Interviewer: The starting design is a 74-residue minibinder, and its target is a PF20097 family protein from Intestinimonas, possibly just one domain of it.

The target sequence is MRCPCCGQEMEEGCLGTREGYGLFFVARPEELPSVFDTRKQIEAAGTVILDGPRHTRRRDSHCPAHLCRSCGKILIDCGT

The starting design is GYQILLDYRRIYELISKKGDEKITLVRKKDRVYLIVEKGNKKKIVEVSKKYQEIIEEIFDIAKEKGVEVKVIPQ

Backbone model:
């Protein structure tokens, strides 16, 4: 899938949260940061941070998403 | 359909400067709806089940930061 803003190919992955810890984009759900991961470790792994890392009340969840690193965009389908 | 477009480098930017559309997220039991209003026109889109919780979290974060969520038509 191509980015609607710049036309470059987007990375497939997921947007999610685990252990009530932030909100992140990762390639696969099992890569979601845990409460033991610091911001530096998360950034070093190439994870995109949308919120946090910080403690939240969020339940574990994730959904498919596409990432354009070129222009800093994330795309999420939300319905028909 | 609709897509939510996020700018993760600028998620904290204020969209309120000019947002023409009013976007509301409404949960009714196990269904979630995205309501898009512009002027006197209104569209309602049901959010797919696998996206509901994350989209709700995005709106919660936007509310905490005083920023409006943007949507784009496909």
């Amino acid at each position: 899938m191509r980015c609607p803003c710049c036309g470059q190919e987007m990375e497939e992955g997921c947007l999610g949260t685990r252990e009530g810890y932030g909100l992140f984009f990762v390639a696969r759900p099992e890569e979601l940061p845990s409460v033991f991961d610091t911001r530096k470790q998360i950034e070093a792994a190439g994870t995109v941070i949308l919120d946090g890392p910080r403690h939240t009340r969020r339940r574990d969840s994730h959904c498919p998403a596409h990432l354009c690193r070129s222009c800093g965009k994330i795309l999420i389908d939300c319905g028909t | 359909g609709y897509q939510i477009l996020l700018d993760y480098r600028r998620i904290y930017e204020l969209i309120s400067k000019k947002g023409d559309e009013k976007i509301t997220l409404v949960r009714k039991k196990d269904r979630v709806y995205l309501i898009v209003e512009k002027g006197n026109k209104k569209k309602i889109v049901e959010v797919s089940k696998k996206y509901q919780e994350i989209i709700e979290e995005i709106f919660d974060i936007a509310k905490e930061k005083g920023v409006e969520v943007k949507v784009i038509p496909q």

How does it sit?

Designer: The binder's first strand pairs, backbone to backbone, with the target strand carrying Ile74, Ile76 and Cys78. Its helix lies across the target's Leu15, Leu23 and Ser61 to Pro64, with glutamates reaching toward the target's Arg54, Arg58 and Arg59. All structures and binding effects here come from prediction rather than laboratory measurement. Each step is compared with the parent sequence, the best design so far.

Interviewer: Are Y51K and I61E together likely to harm binding?

Designer: Yes, likely very harmful. In the binder's helix, Tyr51 rests against the target's Cys63, Pro64, Ile76 and Asp77, and Ile61 against its Leu23, Asp51 and Arg58. The variant has no reliable pose. Putting charges on partly greasy surfaces is a plausible cause, though either mutation could be responsible.

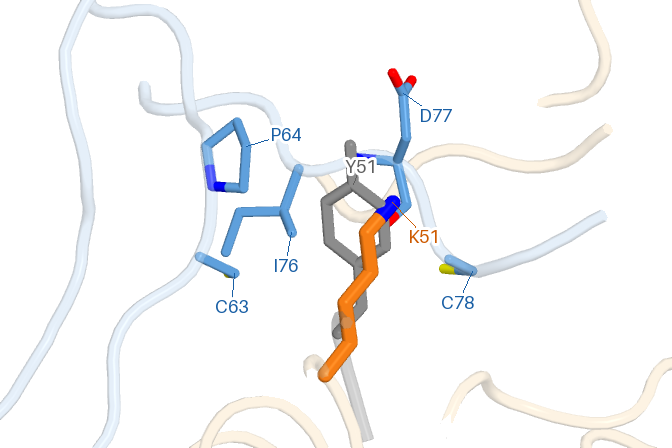
Y51K beside the target's Cys63, Pro64, Ile76 and Asp77, with the old side chain gray, the new one orange and target residues blue. Here and below, any dashes link polar atoms that lie close in one sampled model; a bond that most other predictions lack is treated as absent in the text.

Interviewer: Can L6F with Y8F be regarded as beneficial?

Designer: No, the pair is predicted to be detrimental. The binder's Leu6 sits on the target's Ile74, and its Tyr8 lies among the target's Val48, Leu67 and Gly72 to Ile74. One mutation adds bulk and the other removes a hydroxyl. The pose becomes uncertain, so I cannot say which matters.

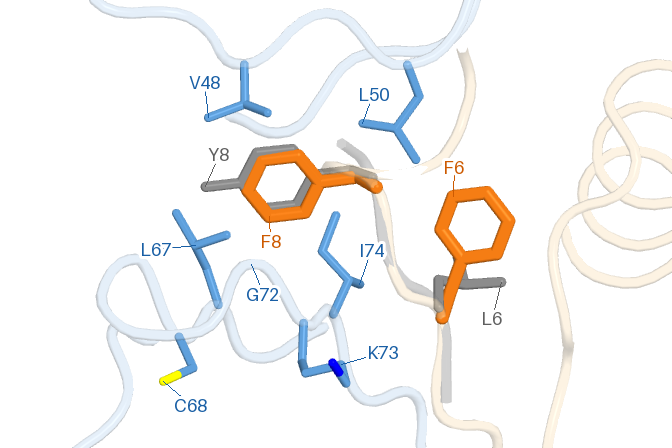
Y8F and L6F near the target's Val48, Leu67 and Ile74.

Interviewer: What would you expect from L34F and I54L?

Designer: Much weaker binding, probably. The binder's Leu34 touches the target's Cys78, while its Ile54 nestles among Leu15 and Ser61 to Cys63. No dependable pose emerges. Both replacements are hydrophobic, which suggests that shape matters at one or both sites.

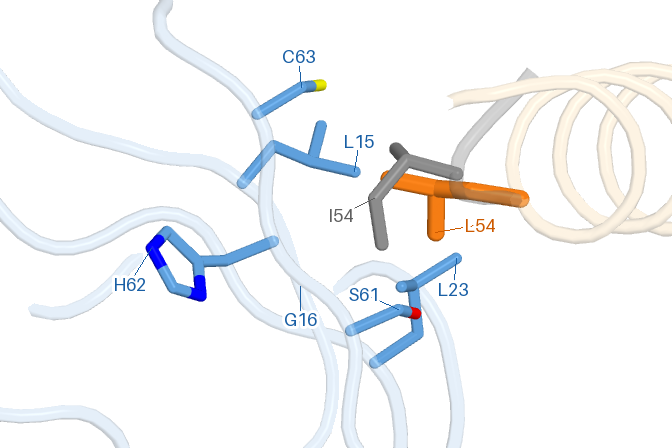
I54L among the target's Leu15, Leu23 and Ser61 to Cys63.

Interviewer: What is the effect of I54W with I58D?

Designer: Negative, and strongly so in the prediction. Again the binder cannot be placed with confidence. Tryptophan may overfill the space Ile54 occupies. The binder's Ile58 only grazes the target's Leu15, Leu23 and Ile76, but those are poor neighbors for a charged aspartate.

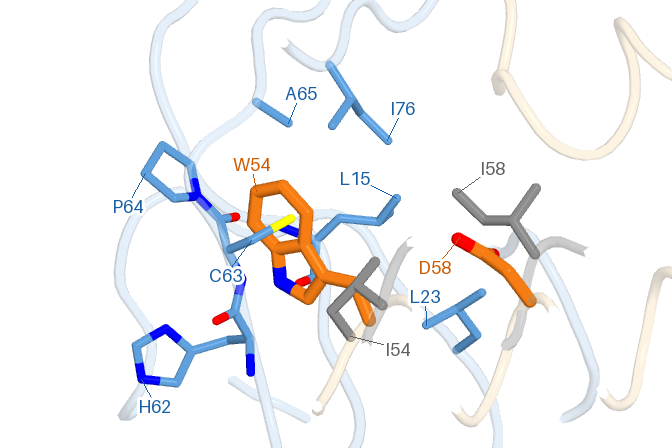
I54W and I58D laid onto the parent's pose, near the target's Leu15, Leu23, Cys63 and Ile76.

Interviewer: Is binding enhanced by D7I with L34V?

Designer: No, predicted binding is diminished. The binder's Asp7 forms a salt bridge with the target's Lys73, and isoleucine keeps the touch without the charge. The shorter Val34 loses steady contact with the target's Cys78. New salt bridges to the target's Arg58 apparently do not compensate.

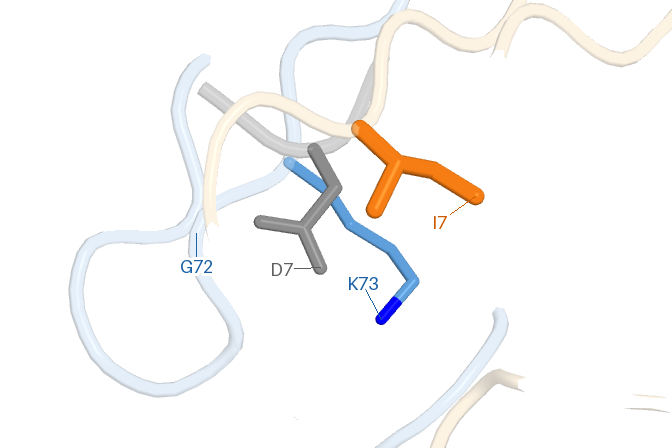
D7I beside the target's Gly72 and Lys73.

Interviewer: Are E53K and E57I likely to be harmful?

Designer: Yes, likely harmful. These helix glutamates pair with the target's Arg59 and Arg58, respectively, and both salt bridges disappear. Ile57 does reach the target's Leu23, but Lys53 makes little contact and brings positive charge to an already positive loop.

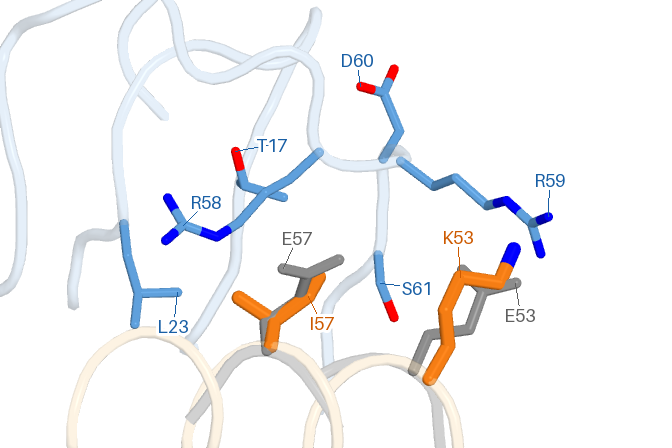
E57I and E53K near the target's Leu23, Arg58, Arg59 and Ser61.

Interviewer: Can K42R with S48K be regarded as beneficial?

Designer: Yes, the prediction is beneficial, and both mutations enter the parent sequence. In a binder loop, Ser48 only brushes the target's tail, whereas Lys48 makes a backbone hydrogen bond with Cys78 and lies along Gly79 and Thr80. Position 42 has no steady target contact either way, so Lys48 is the likelier contributor, though it is not tested alone.

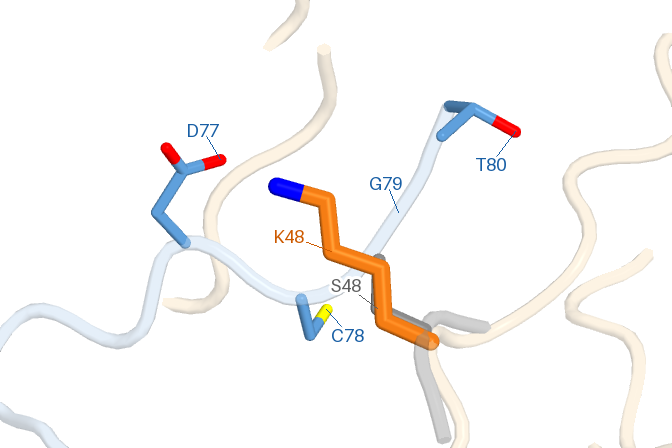
S48K alongside the target's Asp77 to Thr80.

Interviewer: What would you expect if Y2W and Y8L were applied?

Designer: Expect weaker binding. The binder's Tyr2 has backbone hydrogen bonds to the target's Cys78 and Gly79, which Trp2 loses. Leu8 keeps the backbone bond to the target's Gly72 but no longer covers Val48, Leu67 or Lys73. Both ends of the paired strand seem to loosen.

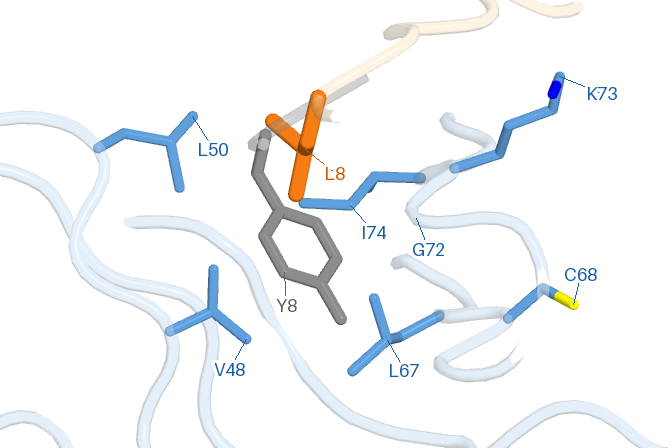
Y8L near the target's Val48, Leu67 and Gly72 to Ile74.

Interviewer: What does K48D with E53R do?

Designer: Negative, with a large predicted loss. The binder's Asp48 gives up the backbone bond and most of the packing that lysine has with the target's tail. Its Arg53 loses glutamate's hydrogen bond to the target's Ser61 and sits close to Arg59, where like charges probably repel.

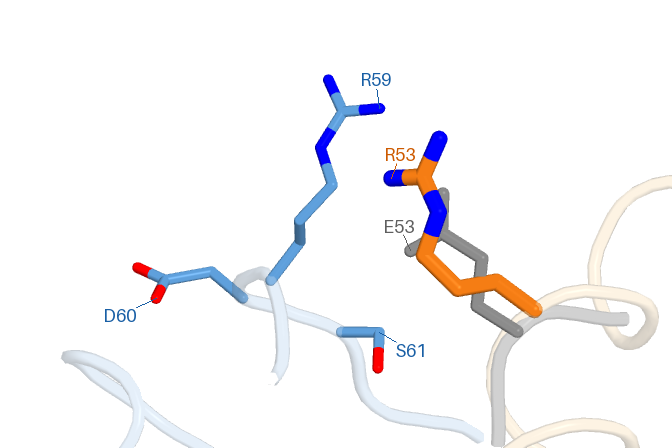
E53R beside the target's Arg59, Asp60 and Ser61.

Interviewer: Does the L6I and E57W variant enhance binding?

Designer: Yes, enhanced in the model, and it becomes the parent sequence. The binder's Ile6 holds the target's Ile74 as leucine does. Trp57 gives up glutamate's salt bridge with the target's Arg58, but spreads over Thr17, Gly20, Gly22, Leu23, Asp51, Thr56 and Arg58, and hydrogen-bonds to Asp51. A broad ring with a hydrogen-bond donor seems to suit this mixed surface, although Ile6 may contribute too.

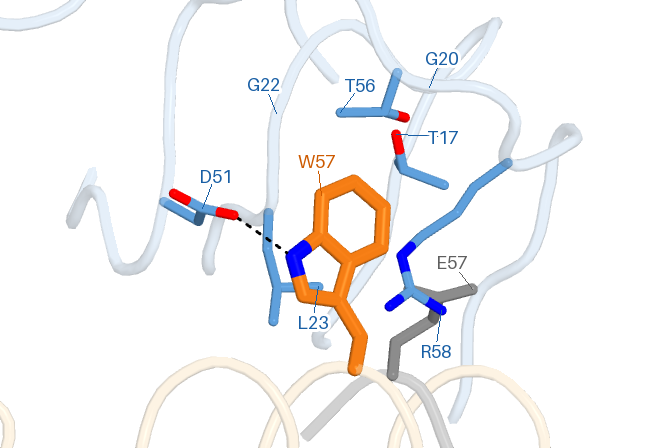
E57W among the target's Thr17, Gly20, Gly22, Leu23, Asp51, Thr56 and Arg58.

Interviewer: Is I6D with I54H likely to hurt?

Designer: Yes, likely by a wide margin. The binder's Ile6 covers the target's Ile74, and its Ile54 now touches Leu23 as well as Leu15. No trustworthy pose remains, but burying a charge and a polar ring against those hydrophobic residues would plausibly be costly.

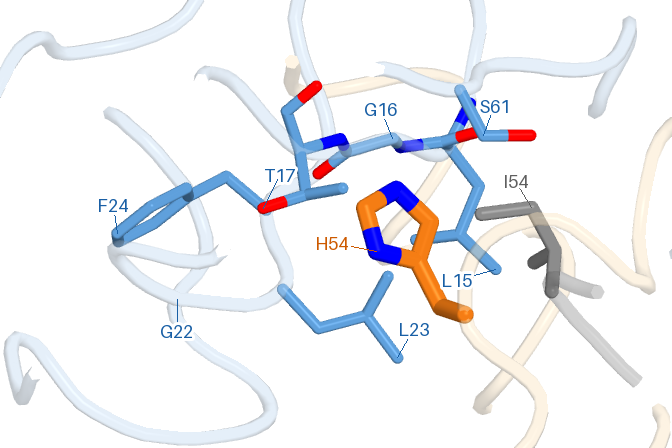
I54H laid onto the parent's pose, near the target's Leu15, Leu23 and Ser61.

Interviewer: Could K48L with I54V count as beneficial?

Designer: No, it is expected to be detrimental. The binder's Leu48 keeps the backbone bond to the target's Cys78 but loses the packing along Cys78 to Thr80. Val54, a carbon smaller than isoleucine, stays in its pocket but no longer reaches the target's Ser61. Each seems to cover less surface.

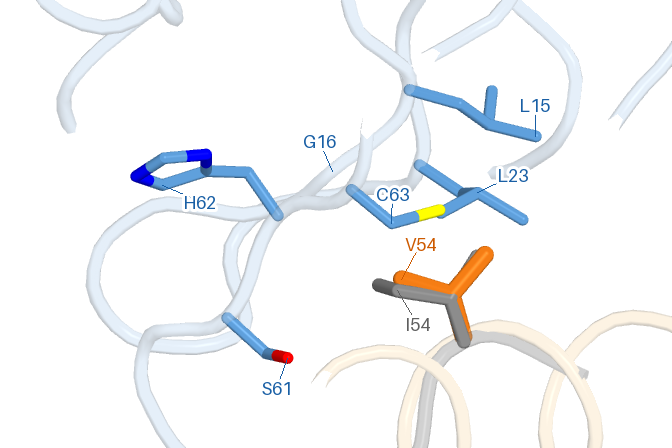
I54V among the target's Leu15, Leu23 and Ser61 to Cys63.

Interviewer: What should we expect from I55V and I58A?

Designer: Weaker binding, most likely. Both shorten side chains on the binder's helix. Val55 keeps the target's Cys78 but loses Ile76, and Ala58 loses Leu15 and only skims Leu23. I infer that the smaller residues leave gaps.

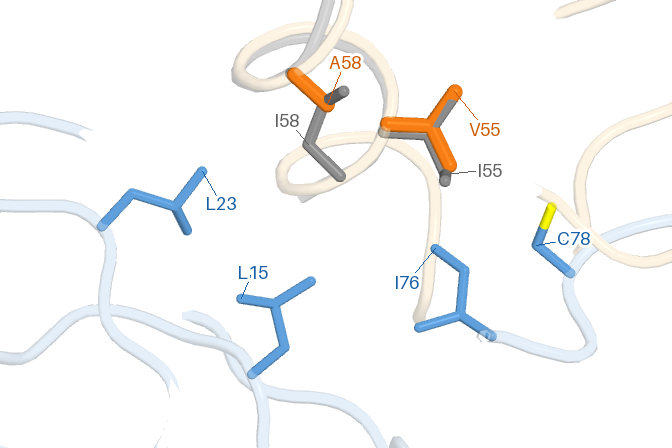
I55V and I58A facing the target's Leu15, Leu23, Ile76 and Cys78.

Interviewer: How do G1T and E46R affect binding?

Designer: Negative, and the predicted drop is large. The binder's Thr1 gains contact with the target's Thr80. Arg46 keeps the backbone pairing with Thr80 but loses a further hydrogen bond that Glu46 makes, and some packing slips elsewhere. These modest changes do not fully explain so large a drop.

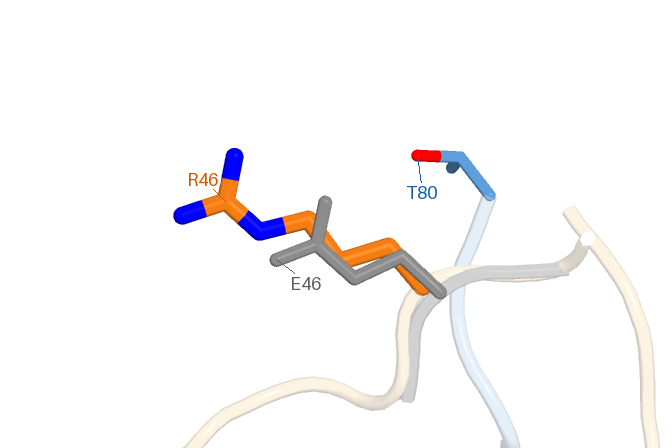
E46R beside the target's Thr80.

Interviewer: Is binding enhanced by K50E with E53D?

Designer: Yes, it is predicted to be, and both mutations join the parent sequence. In this parent, the binder's Glu53 merely rests on the target's Ser61, while Asp53 also forms a salt bridge with Arg59. Glu50 loses lysine's packing on the target's Pro64. The shorter acid and the more negative helix may both suit the arginine-rich loop.

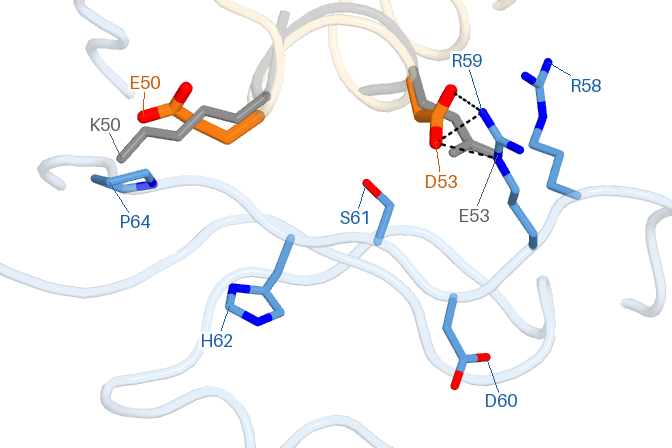
K50E and E53D near the target's Arg59, Ser61, His62 and Pro64.

Interviewer: Are I11F and D53S likely to be harmful?

Designer: Yes, likely very harmful. The binder's Phe11 touches the target's Leu50 just as isoleucine does. Ser53 loses the salt bridge to the target's Arg59 and hardly reaches Ser61. That fits a preference for an acid here, though the bulkier Phe11 could share the blame.

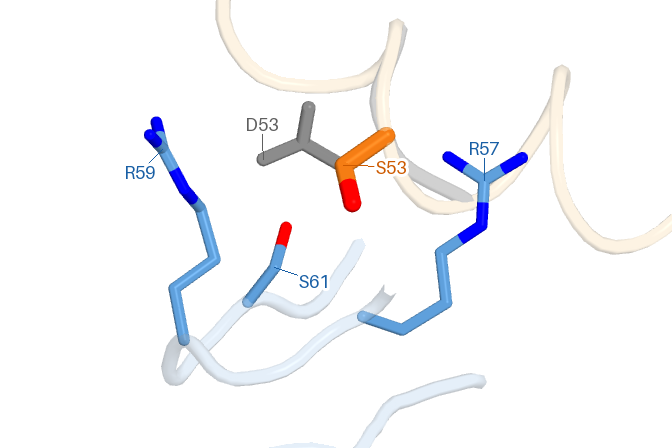
D53S near the target's Arg57, Arg59 and Ser61.

Interviewer: Can I4T with V47A be regarded as beneficial?

Designer: No, it is strongly detrimental in the prediction. The binder's Thr4 keeps the backbone bond to the target's Ile76, but its packing shifts there from Cys78. Position 47 has little target contact before or after. Less hydrophobic bulk around Cys78 may matter, but the contacts explain the size of the loss poorly.

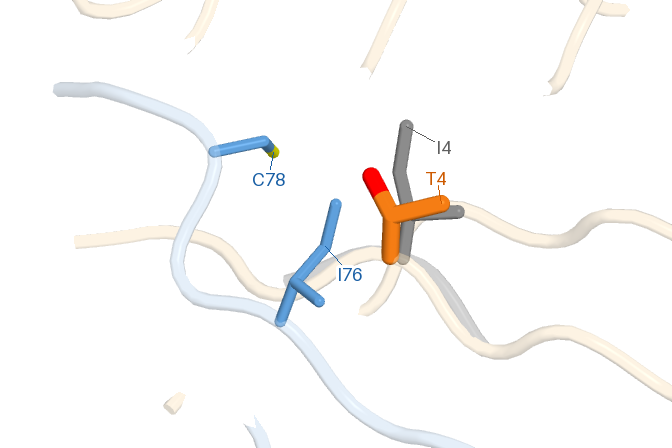
I4T beside the target's Ile76 and Cys78.

Interviewer: Which design comes out best overall?

Designer: The one carrying L6I, K42R, S48K, K50E, E53D and E57W. It is predicted to bind far better than the starting design, with a confidently modelled interface.

Its sequence is GYQILIDYRRIYELISKKGDEKITLVRKKDRVYLIVEKGNKRKIVEVKKEYQDIIEWIFDIAKEKGVEVKVIPQ

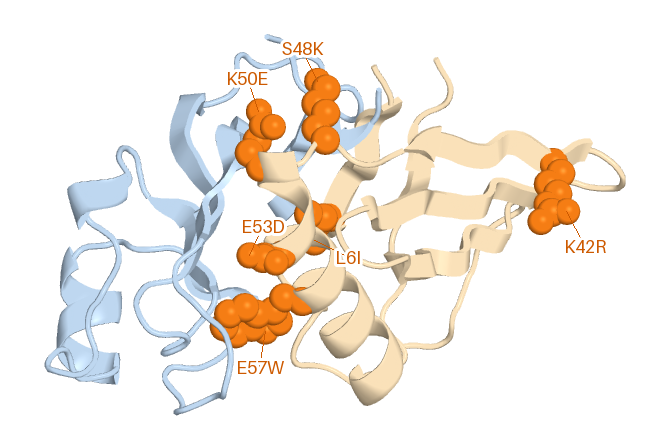
The final complex, with the target pale blue, the binder pale orange and side chains that differ from the start as orange spheres.

Interviewer: So what does this target want from a binder?

Designer: The predictions favor a strand paired along the target's Gly72 to Gly79, with binder Tyr2 and Tyr8 at its ends, hydrophobic Ile4 and Ile6 between them, and Asp7 facing the target's Lys73. The binder's Glu46 and Lys48 hold the target's tail, with Lys48 also forming a salt bridge to Asp77 in the final model.

On the helix, they favor Tyr51 over the target's Pro64, full-sized isoleucines at 54, 55 and 58, an acid at 53 for the target's Arg59, and tryptophan at 57 to span the surface from Leu23 to Arg58. Every variant that replaces the binder's Ile54 fares worse.

They disfavor positive charge at 53, charged or polar residues on the hydrophobic patches, and shortening the side chains that fill them. Because the mutations come in pairs, each preference at a single position remains an inference.